# A minibinder against CcmA, mutant by mutant

We start with an 87-residue minibinder that lays its second and third helices, and the loop after them, against CcmA. This target is the ATP-binding export protein of cytochrome c biogenesis, here from Escherichia coli.

Target sequence: MGMLEARELLCERDERTLFSGLSFTLNAGEWVQITGSNGAGKTTLLRLLTGLSRPDAGEVLWQGQPLHQVRDSYHQNLLWIGHQPGIKTRLTALENLHFYHRDGDTAQCLEALAQAGLAGFEDIPVNQLSAGQQRRVALARLWLTRATLWILDEPFTAIDVNGVDRLTQRMAQHTEQGGIVILTTHQPLNVAESKIRRISLTQTRAA

Starting binder: GSFKPKAKAKFMEKFLVALDKMKKVTSEAQSFGVIEDMLEAIEDMMKESGRKISNKHRDDLAEIMLEGAFIEAQELEDKVLKKLASI

Backbone model:
Amino acid sequence: MGMLEARELLCERDERTLFSGLSFTLNAGEWVQITGSNGAGKTTLLRLLTGLSRPDAGEVLWQGQPLHQVRDSYHQNLLWIGHQPGIKTRLTALENLHFYHRDGDTAQCLEALAQAGLAGFEDIPVNQLSAGQQRRVALARLWLTRATLWILDEPFTAIDVNGVDRLTQRMAQHTEQGGIVILTTHQPLNVAESKIRRISLTQTRAA
Amino acid sequence: GSFKPKAKAKFMEKFLVALDKMKKVTSEAQSFGVIEDMLEAIEDMMKESGRKISNKHRDDLAEIMLEGAFIEAQELEDKVLKKLASI
């Protein structure tokens, strides 16, 4: 029995079948990359796994239960970072982290910002930061979250090589502790191939 | 598109309650719950009006609502109502 399961997912959007008959099971400790061409439905699959999108057929299960039966506990165990920034640009980096992690103390938030490469920028309104720095404010949540399941849509966009390395190390630590990471990326992952499971959304064309 | 007046009035009542809740969320899990409430209210209005929302349009609305905790309530309301008018 897997921790997260997709059963026979059918997804159609704009009169196109993005994927059909898609089934997989993810267990604790798995690090998963969703692959496929642009437009193959990678972001849509991630949204289905969050429970905010609905498949045209099939279902997603958390710990053996359909998502609709465990909605509250599922979302409490989920970290979702999508394409939208998810930050209040008029607030400082520190104030944004307190919004996400109300119970986190200031020292924990400062450490998360330092880990994300924002030491010294904690009290600067986010709208005065570069695009890459703004992205890092949202990504600092990886060091604060208690969520077991991480679903990350293109987390490395606008992040320099050193930032990618830090994020990758944090994701590795999470999976080593039994967490699950599901991501999309256009960048090569600098980790051993044996650590990454790939799920491809390739539609076969007749040749 | 158009909706039956009674269905729209019922939707607006639920939607305004959800907007107030969105202003008060303190976690991402709470925002997901409010988003589900808003989407359910839209689905109920659609059904009562003899319509069905496509999964694509539902996705579009959910994407707008994911920003809800980070923008002013009036801006969220305007974006949702504008999207509904285009469906």

On binder helix 2, F32 nestles among the target's L52, H75, L78 and W80, while E28 and E43 form salt bridges with target R141 and R54. On helix 3, D59 and E63 pair with target R13 and R47. Beyond that, binder F70 rests against the target's loop at G86 to K88.

All the structures here are generated by computer, and the effects on binding are predicted from them rather than measured. We compare each mutant with the running best, which at first is the starting design.

## F70→V

Our first mutation, F70→V, is predicted to be tolerated, with no real change. In the binder's loop, valine still touches target G86, I87 and K88 but falls short of F99 and Y100. The ring's extra reach appears dispensable, but without a gain we keep the starting design.

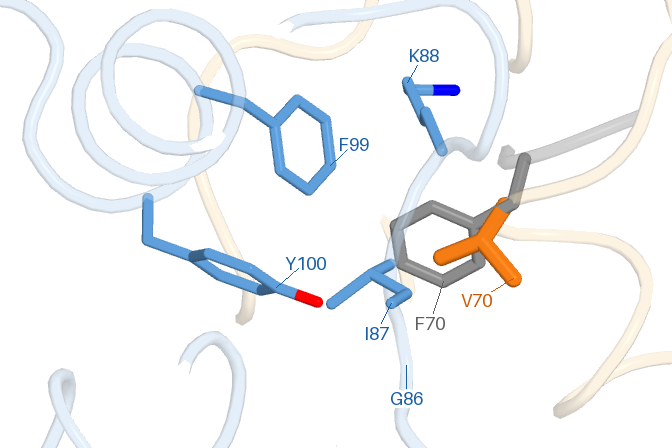
F70→V beside target G86, I87, K88, F99 and Y100, with the old side chain gray, the new one orange and target residues blue. Here and below, any dashes link polar atoms that lie close in one sampled model; only those that persist from model to model count as bonds in the text.

## E36→L

On helix 2, E36→L is predicted to be advantageous. The glutamate only leans on target R71. Leucine keeps that contact and adds target L52, while the backbone of binder G33 gains a hydrogen bond to R71. Leucine probably helps by extending the nonpolar patch beside binder F32. This mutant becomes the running best.

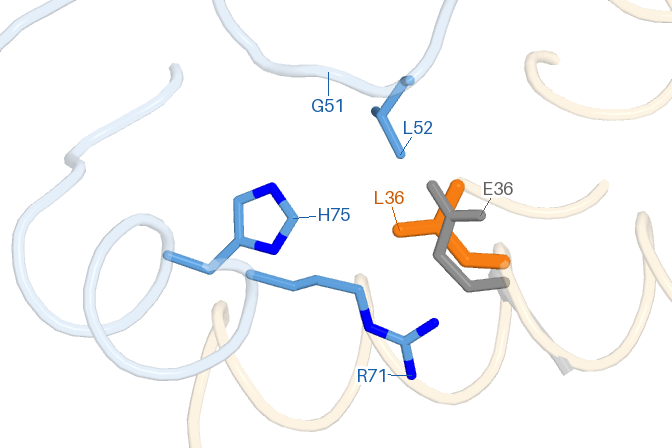
E36→L near target G51, L52, R71 and H75.

## K56→R, A62→D and F70→Q

Together, K56→R, A62→D and F70→Q are predicted to be damaging. On helix 3, R56 and D62 gain salt bridges to target D14 and R47. Q70 hydrogen-bonds with the target's loop but leaves K88, F99 and Y100, and binder A69 loses its backbone bond to K88. The new polar contacts may not repay the cost of shedding water.

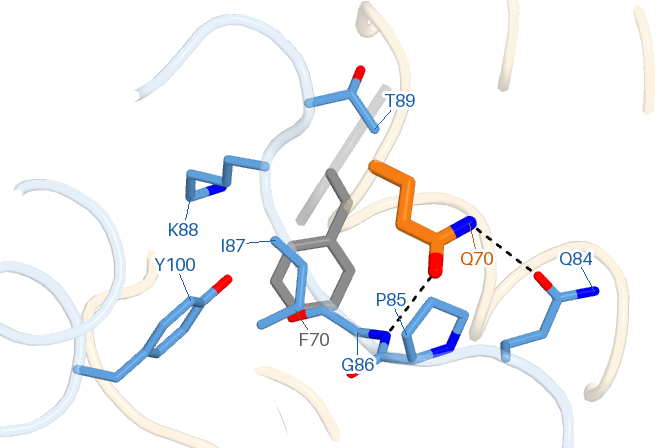
F70→Q with target Q84 through T89, and Y100.

## F3→R, E28→Q and L36→D

The combination of F3→R, E28→Q and L36→D is predicted to be neutral, so the running best stands. Position 3 makes no lasting target contact. Q28 keeps the hydrogen bond to target W80's backbone but loses the R141 salt bridge, while D36 trades target L52 for a salt bridge with R71. Gains and losses may cancel.

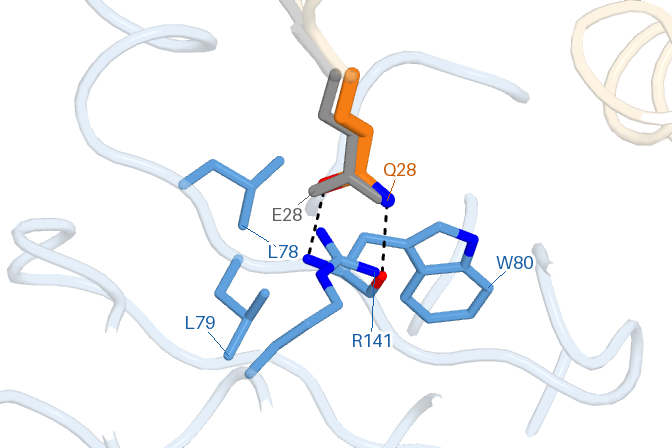
E28→Q beside target L78, L79, W80 and R141.

## G1→M, L36→D and E43→D

Now take G1→M, L36→D and E43→D, a set predicted to be damaging. Binder M1 stays off the target, D43 preserves the bridge to target R54, and D36 again exchanges target L52 for an R71 bridge. Binder G33 and D37 lose their bonds to R71, as does R58 to L52's backbone. Losing leucine is a plausible cost, though the previous mutant absorbs that same change.

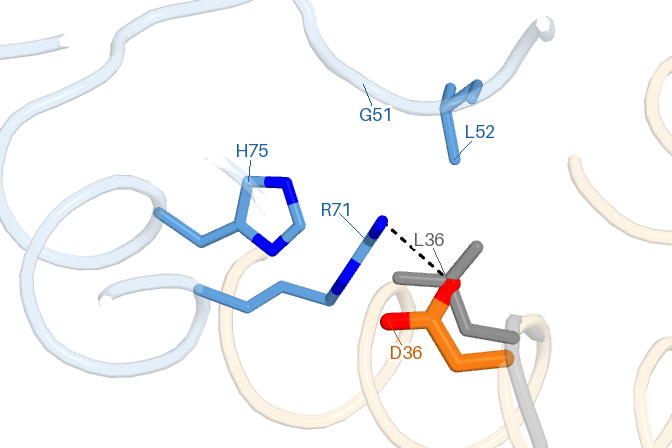
L36→D with target G51, L52, R71 and H75.

## F32→N

Alone, F32→N is predicted to be tolerated, leaving the running best in place. The smaller, polar side chain on helix 2 retains target L52 and H75 but gives up L78 and W80, and binder E28 also leaves W80. The contacts do not explain why this costs so little.

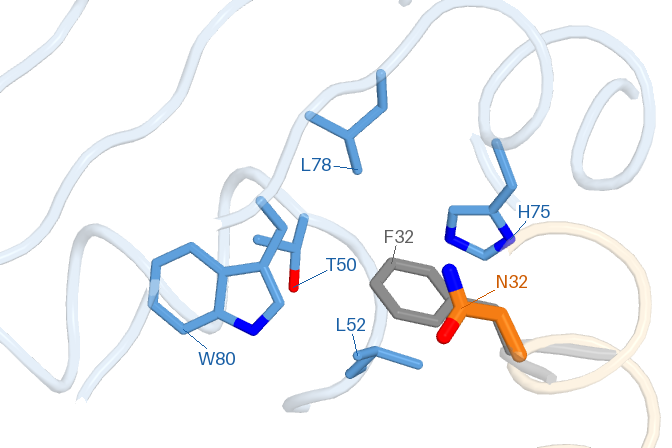
F32→N among target L52, H75, L78 and W80.

## E28→L, F32→Q and L66→I

We combine E28→L, F32→Q and L66→I, and the result is predicted to be severely damaging. L28 touches target W80 but cannot hydrogen-bond to its backbone or pair with R141. Binder Q32 retains only target H75, while I66 meets target L52 as leucine did. Weakening neighbouring sites on helix 2 at once may be the problem.

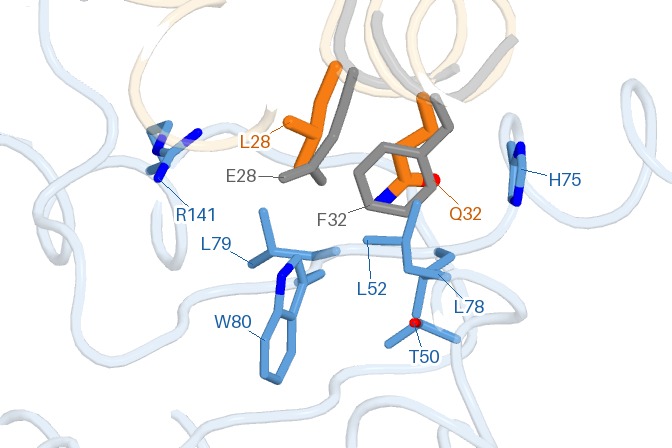
F32→Q and E28→L near target L52, H75, W80 and R141.

## F32→N, I35→M and R58→W

The mutant carrying F32→N, I35→M and R58→W is predicted to be damaging to binding. N32 now hydrogen-bonds to target H75 but loses L52, L78 and W80, and position 35 loses its faint touch on L52. W58 retains arginine's contacts with target L52 and R54. Since F32→N alone is tolerated, its companions or the combination probably bear the cost.

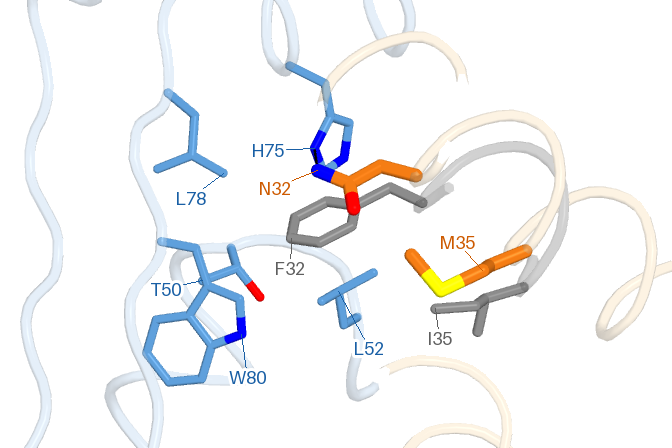
F32→N and I35→M beside target L52, H75, L78 and W80.

## E28→W, N55→Y and R58→D

With E28→W, N55→Y and R58→D, the effect is predicted to be strongly damaging. W28 forfeits the polar bonds to target W80 and R141. On helix 3, Y55 swaps a hydrogen bond to target D56 for broad contact around T44 and L48, while D58 loses the bond to target L52's backbone. Added bulk apparently fails to replace those specific bonds.

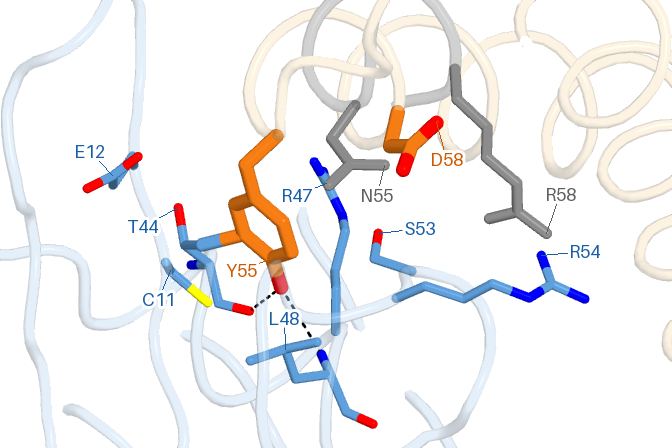
N55→Y and R58→D near target E12, T44, L48, S53 and R54.

## F32→Y and L36→E

Pairing F32→Y with L36→E is predicted to be damaging. Y32 hydrogen-bonds to target W80's backbone, while binder E28 loses its own bond there. E36 gains a salt bridge to target R71 and a hydrogen bond to H75. Both mutated positions leave target L52, however, suggesting that covering this leucine matters more than adding polar bonds.

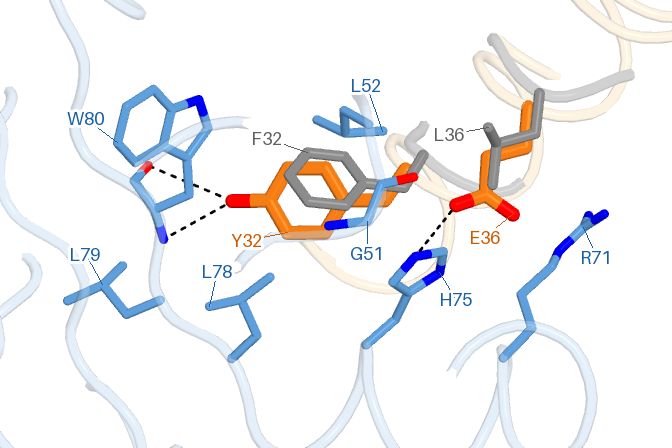
F32→Y and L36→E with target L52, R71, H75 and W80.

## A29→Q, F32→L and D59→S

Next come A29→Q, F32→L and D59→S, jointly predicted to be very damaging. Q29 meets target H75 and Q76, as alanine did, while L32 loses target L78 and W80. S59 keeps the hydrogen bond to target S53 but has no charge to pair with R13. That lost bridge may contribute, as may binder E28 leaving W80 and binder L36 leaving L52.

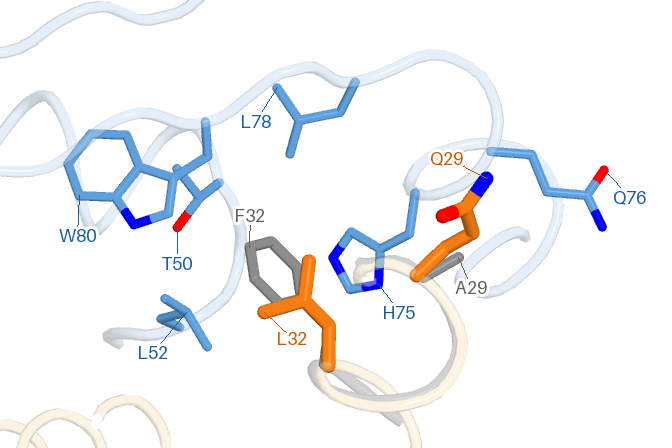
F32→L and A29→Q near target L52, H75, Q76, L78 and W80.

## A29→S

The single mutation A29→S is predicted to be tolerated, without benefit, so we keep alanine. Serine sits against the same target helix residues, H75 and Q76, probably because it is nearly as small. Binder E28 loses its hold on target W80 here too, so that loss alone need not be costly.

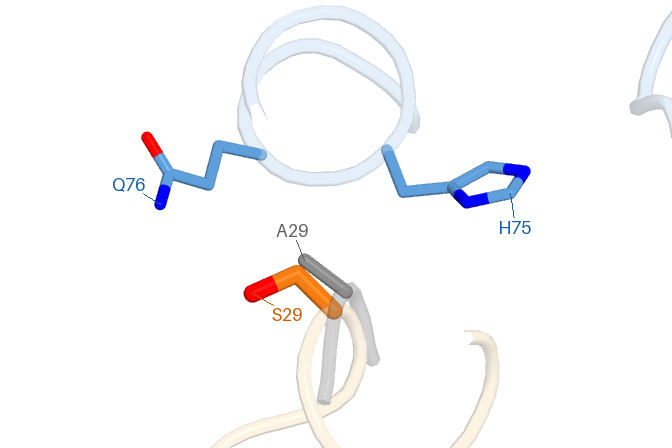
A29→S beside target H75 and Q76.

## E28→F and R58→D

E28→F together with R58→D is predicted to be severely damaging. F28 lies against target W80 and Y100 without glutamate's polar bonds. D58 replaces a like-charge encounter with target R54 by a salt bridge, which sounds attractive, but loses the hydrogen bond to L52's backbone. Either mutation could be responsible.

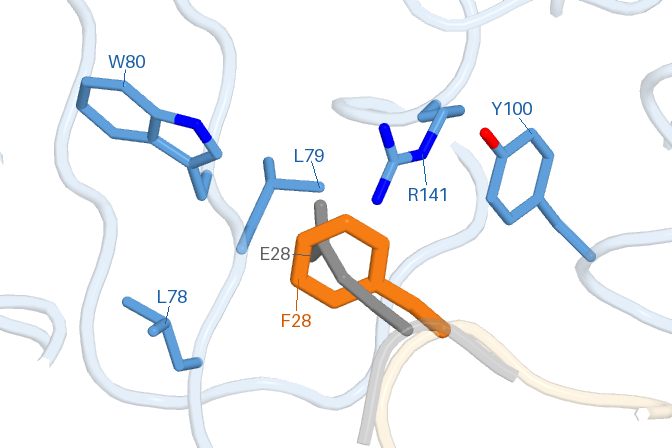
E28→F near target W80, Y100 and R141.

## E28→Q and L66→K

E28→Q together with L66→K is predicted to be advantageous. Glutamine gives up the salt bridge to target R141, but its amide preserves the bond to W80's backbone. On helix 3, K66 still touches target L52, presumably through its hydrocarbon stem, yet brings positive charge near target R47. The contacts offer no clear reason for the gain. Both mutations enter the running best, joining L36.

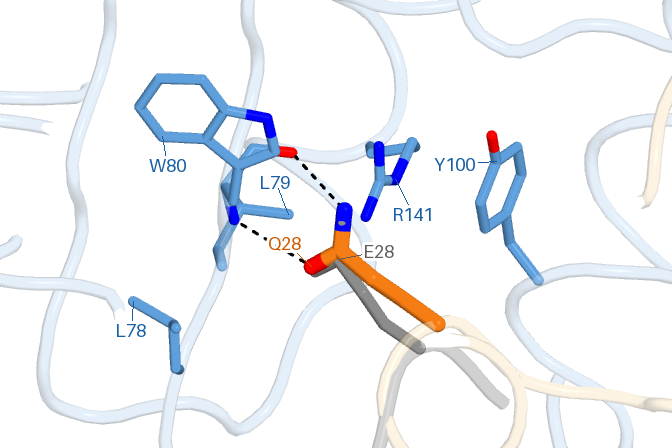
E28→Q with target L78, L79, W80, Y100 and R141.

## A29→K and L36→Q

On helix 2, A29→K and L36→Q are predicted to be highly damaging as a pair. K29 reaches target D72 and hydrogen-bonds to Q76. Q36 bonds to target G51's backbone but abandons L52, and binder G33 and D37 lose their links to target R71. A long side chain at 29 may shift the helix, compounding the lost nonpolar contact.

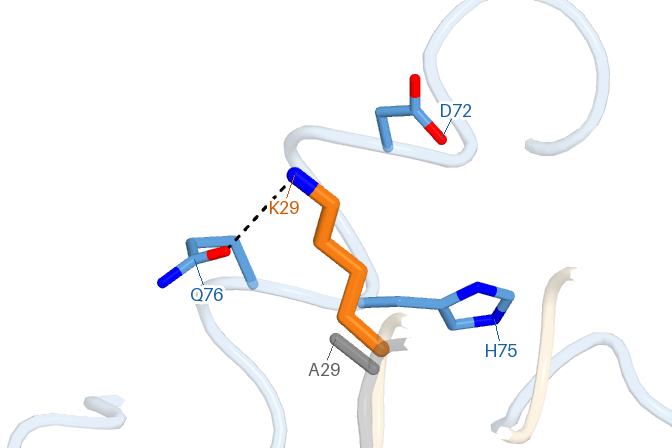
A29→K beside target D72, H75 and Q76.

## K23→Q and R58→L

For K23→Q with R58→L, the change is predicted to be slightly damaging. Position 23, on helix 1, has no persistent target contact either way. L58 only grazes target R54 and loses the hydrogen bond to L52's backbone. Arginine's contacts may be worth a little more than relief from charge repulsion.

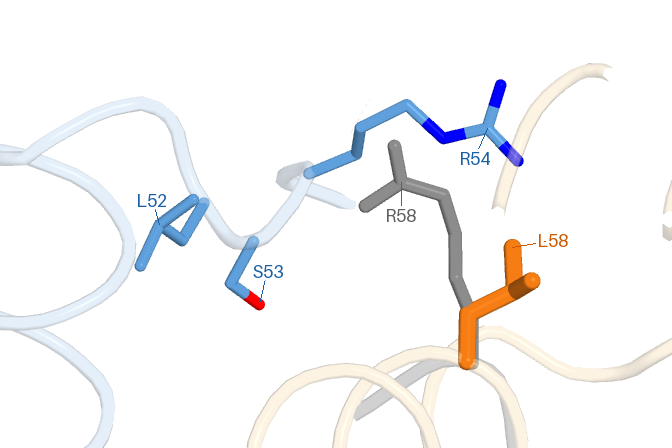
R58→L near target L52, S53 and R54.

## K4→P, K8→F and E43→D

The set K4→P, K8→F and E43→D is predicted to be slightly advantageous. Neither P4, in the opening loop, nor F8, on helix 1, holds onto the target, and the shorter D43 keeps the bridge to target R54. Elsewhere, binder F32 regains target L78 and binder I35 settles against target L52, although binder R58 and A69 lose hydrogen bonds. We cannot credit any single mutation, and all three join the running best.

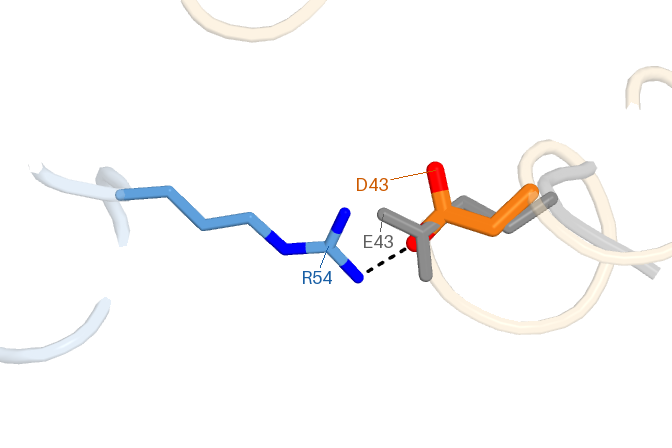
E43→D beside target R54.

## L36→M and K56→H

Combining L36→M and K56→H is predicted to be tolerated, with essentially no change. Methionine covers target L52 and R71 as leucine does, consistent with a preference for nonpolar side chains here. On helix 3, H56 only brushes target R13 and D14, where lysine rested against D14. Neither mutation is carried forward.

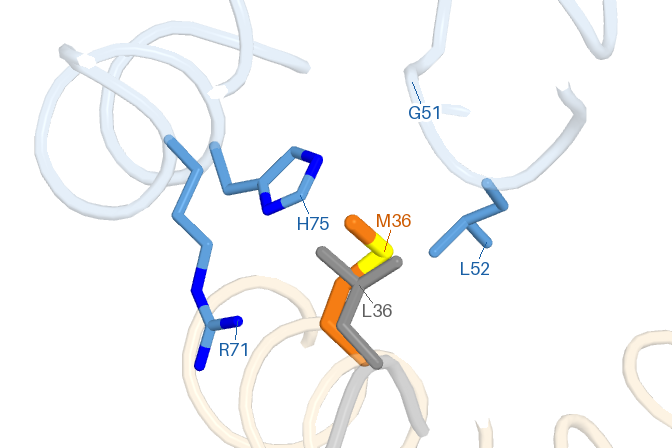
L36→M with target G51, L52, R71 and H75.

## K4→P, K8→F, E28→Q, E36→L, E43→D and L66→K together

The best design overall carries these six mutations, which together are predicted to be strongly advantageous relative to the start. Its interface is modelled with confidence, though whether it really binds is unknown.

Final binder: GSFPPKAFAKFMEKFLVALDKMKKVTSQAQSFGVILDMLEAIDDMMKESGRKISNKHRDDLAEIMKEGAFIEAQELEDKVLKKLASI

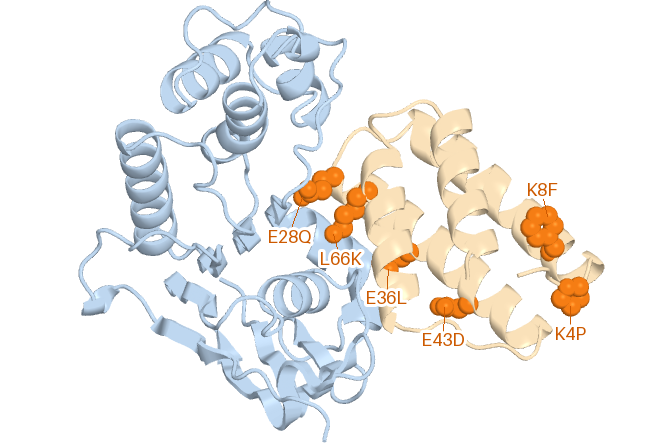
The whole final complex, with the target pale blue, the binder pale orange and side chains that differ from the start as orange spheres.

## What CcmA wants from a binder

The predictions favor nonpolar cover over target L52, surrounded by polar partners. The clearest evidence is at binder position 36, where leucine outperforms glutamate and methionine appears acceptable. Nearby, they favor glutamine at 28, hydrogen-bonding to target W80 and R141, and a small residue at 29. Phenylalanines at 32 and 70 make broad contacts, although N32 and V70 are each tolerated alone.

Around that core, the favored design places acidic residues at 37, 43, 59 and 63 against target R71, R54, R13 and R47, respectively, and retains arginine at 58.

The predictions disfavor hydrophobic residues at 28, long side chains at 29, aspartate at 58 and loss of the charge at 59, though each warning comes from combined mutations. They also caution against counting on a new salt bridge or hydrogen bond when it leaves target L52 less covered.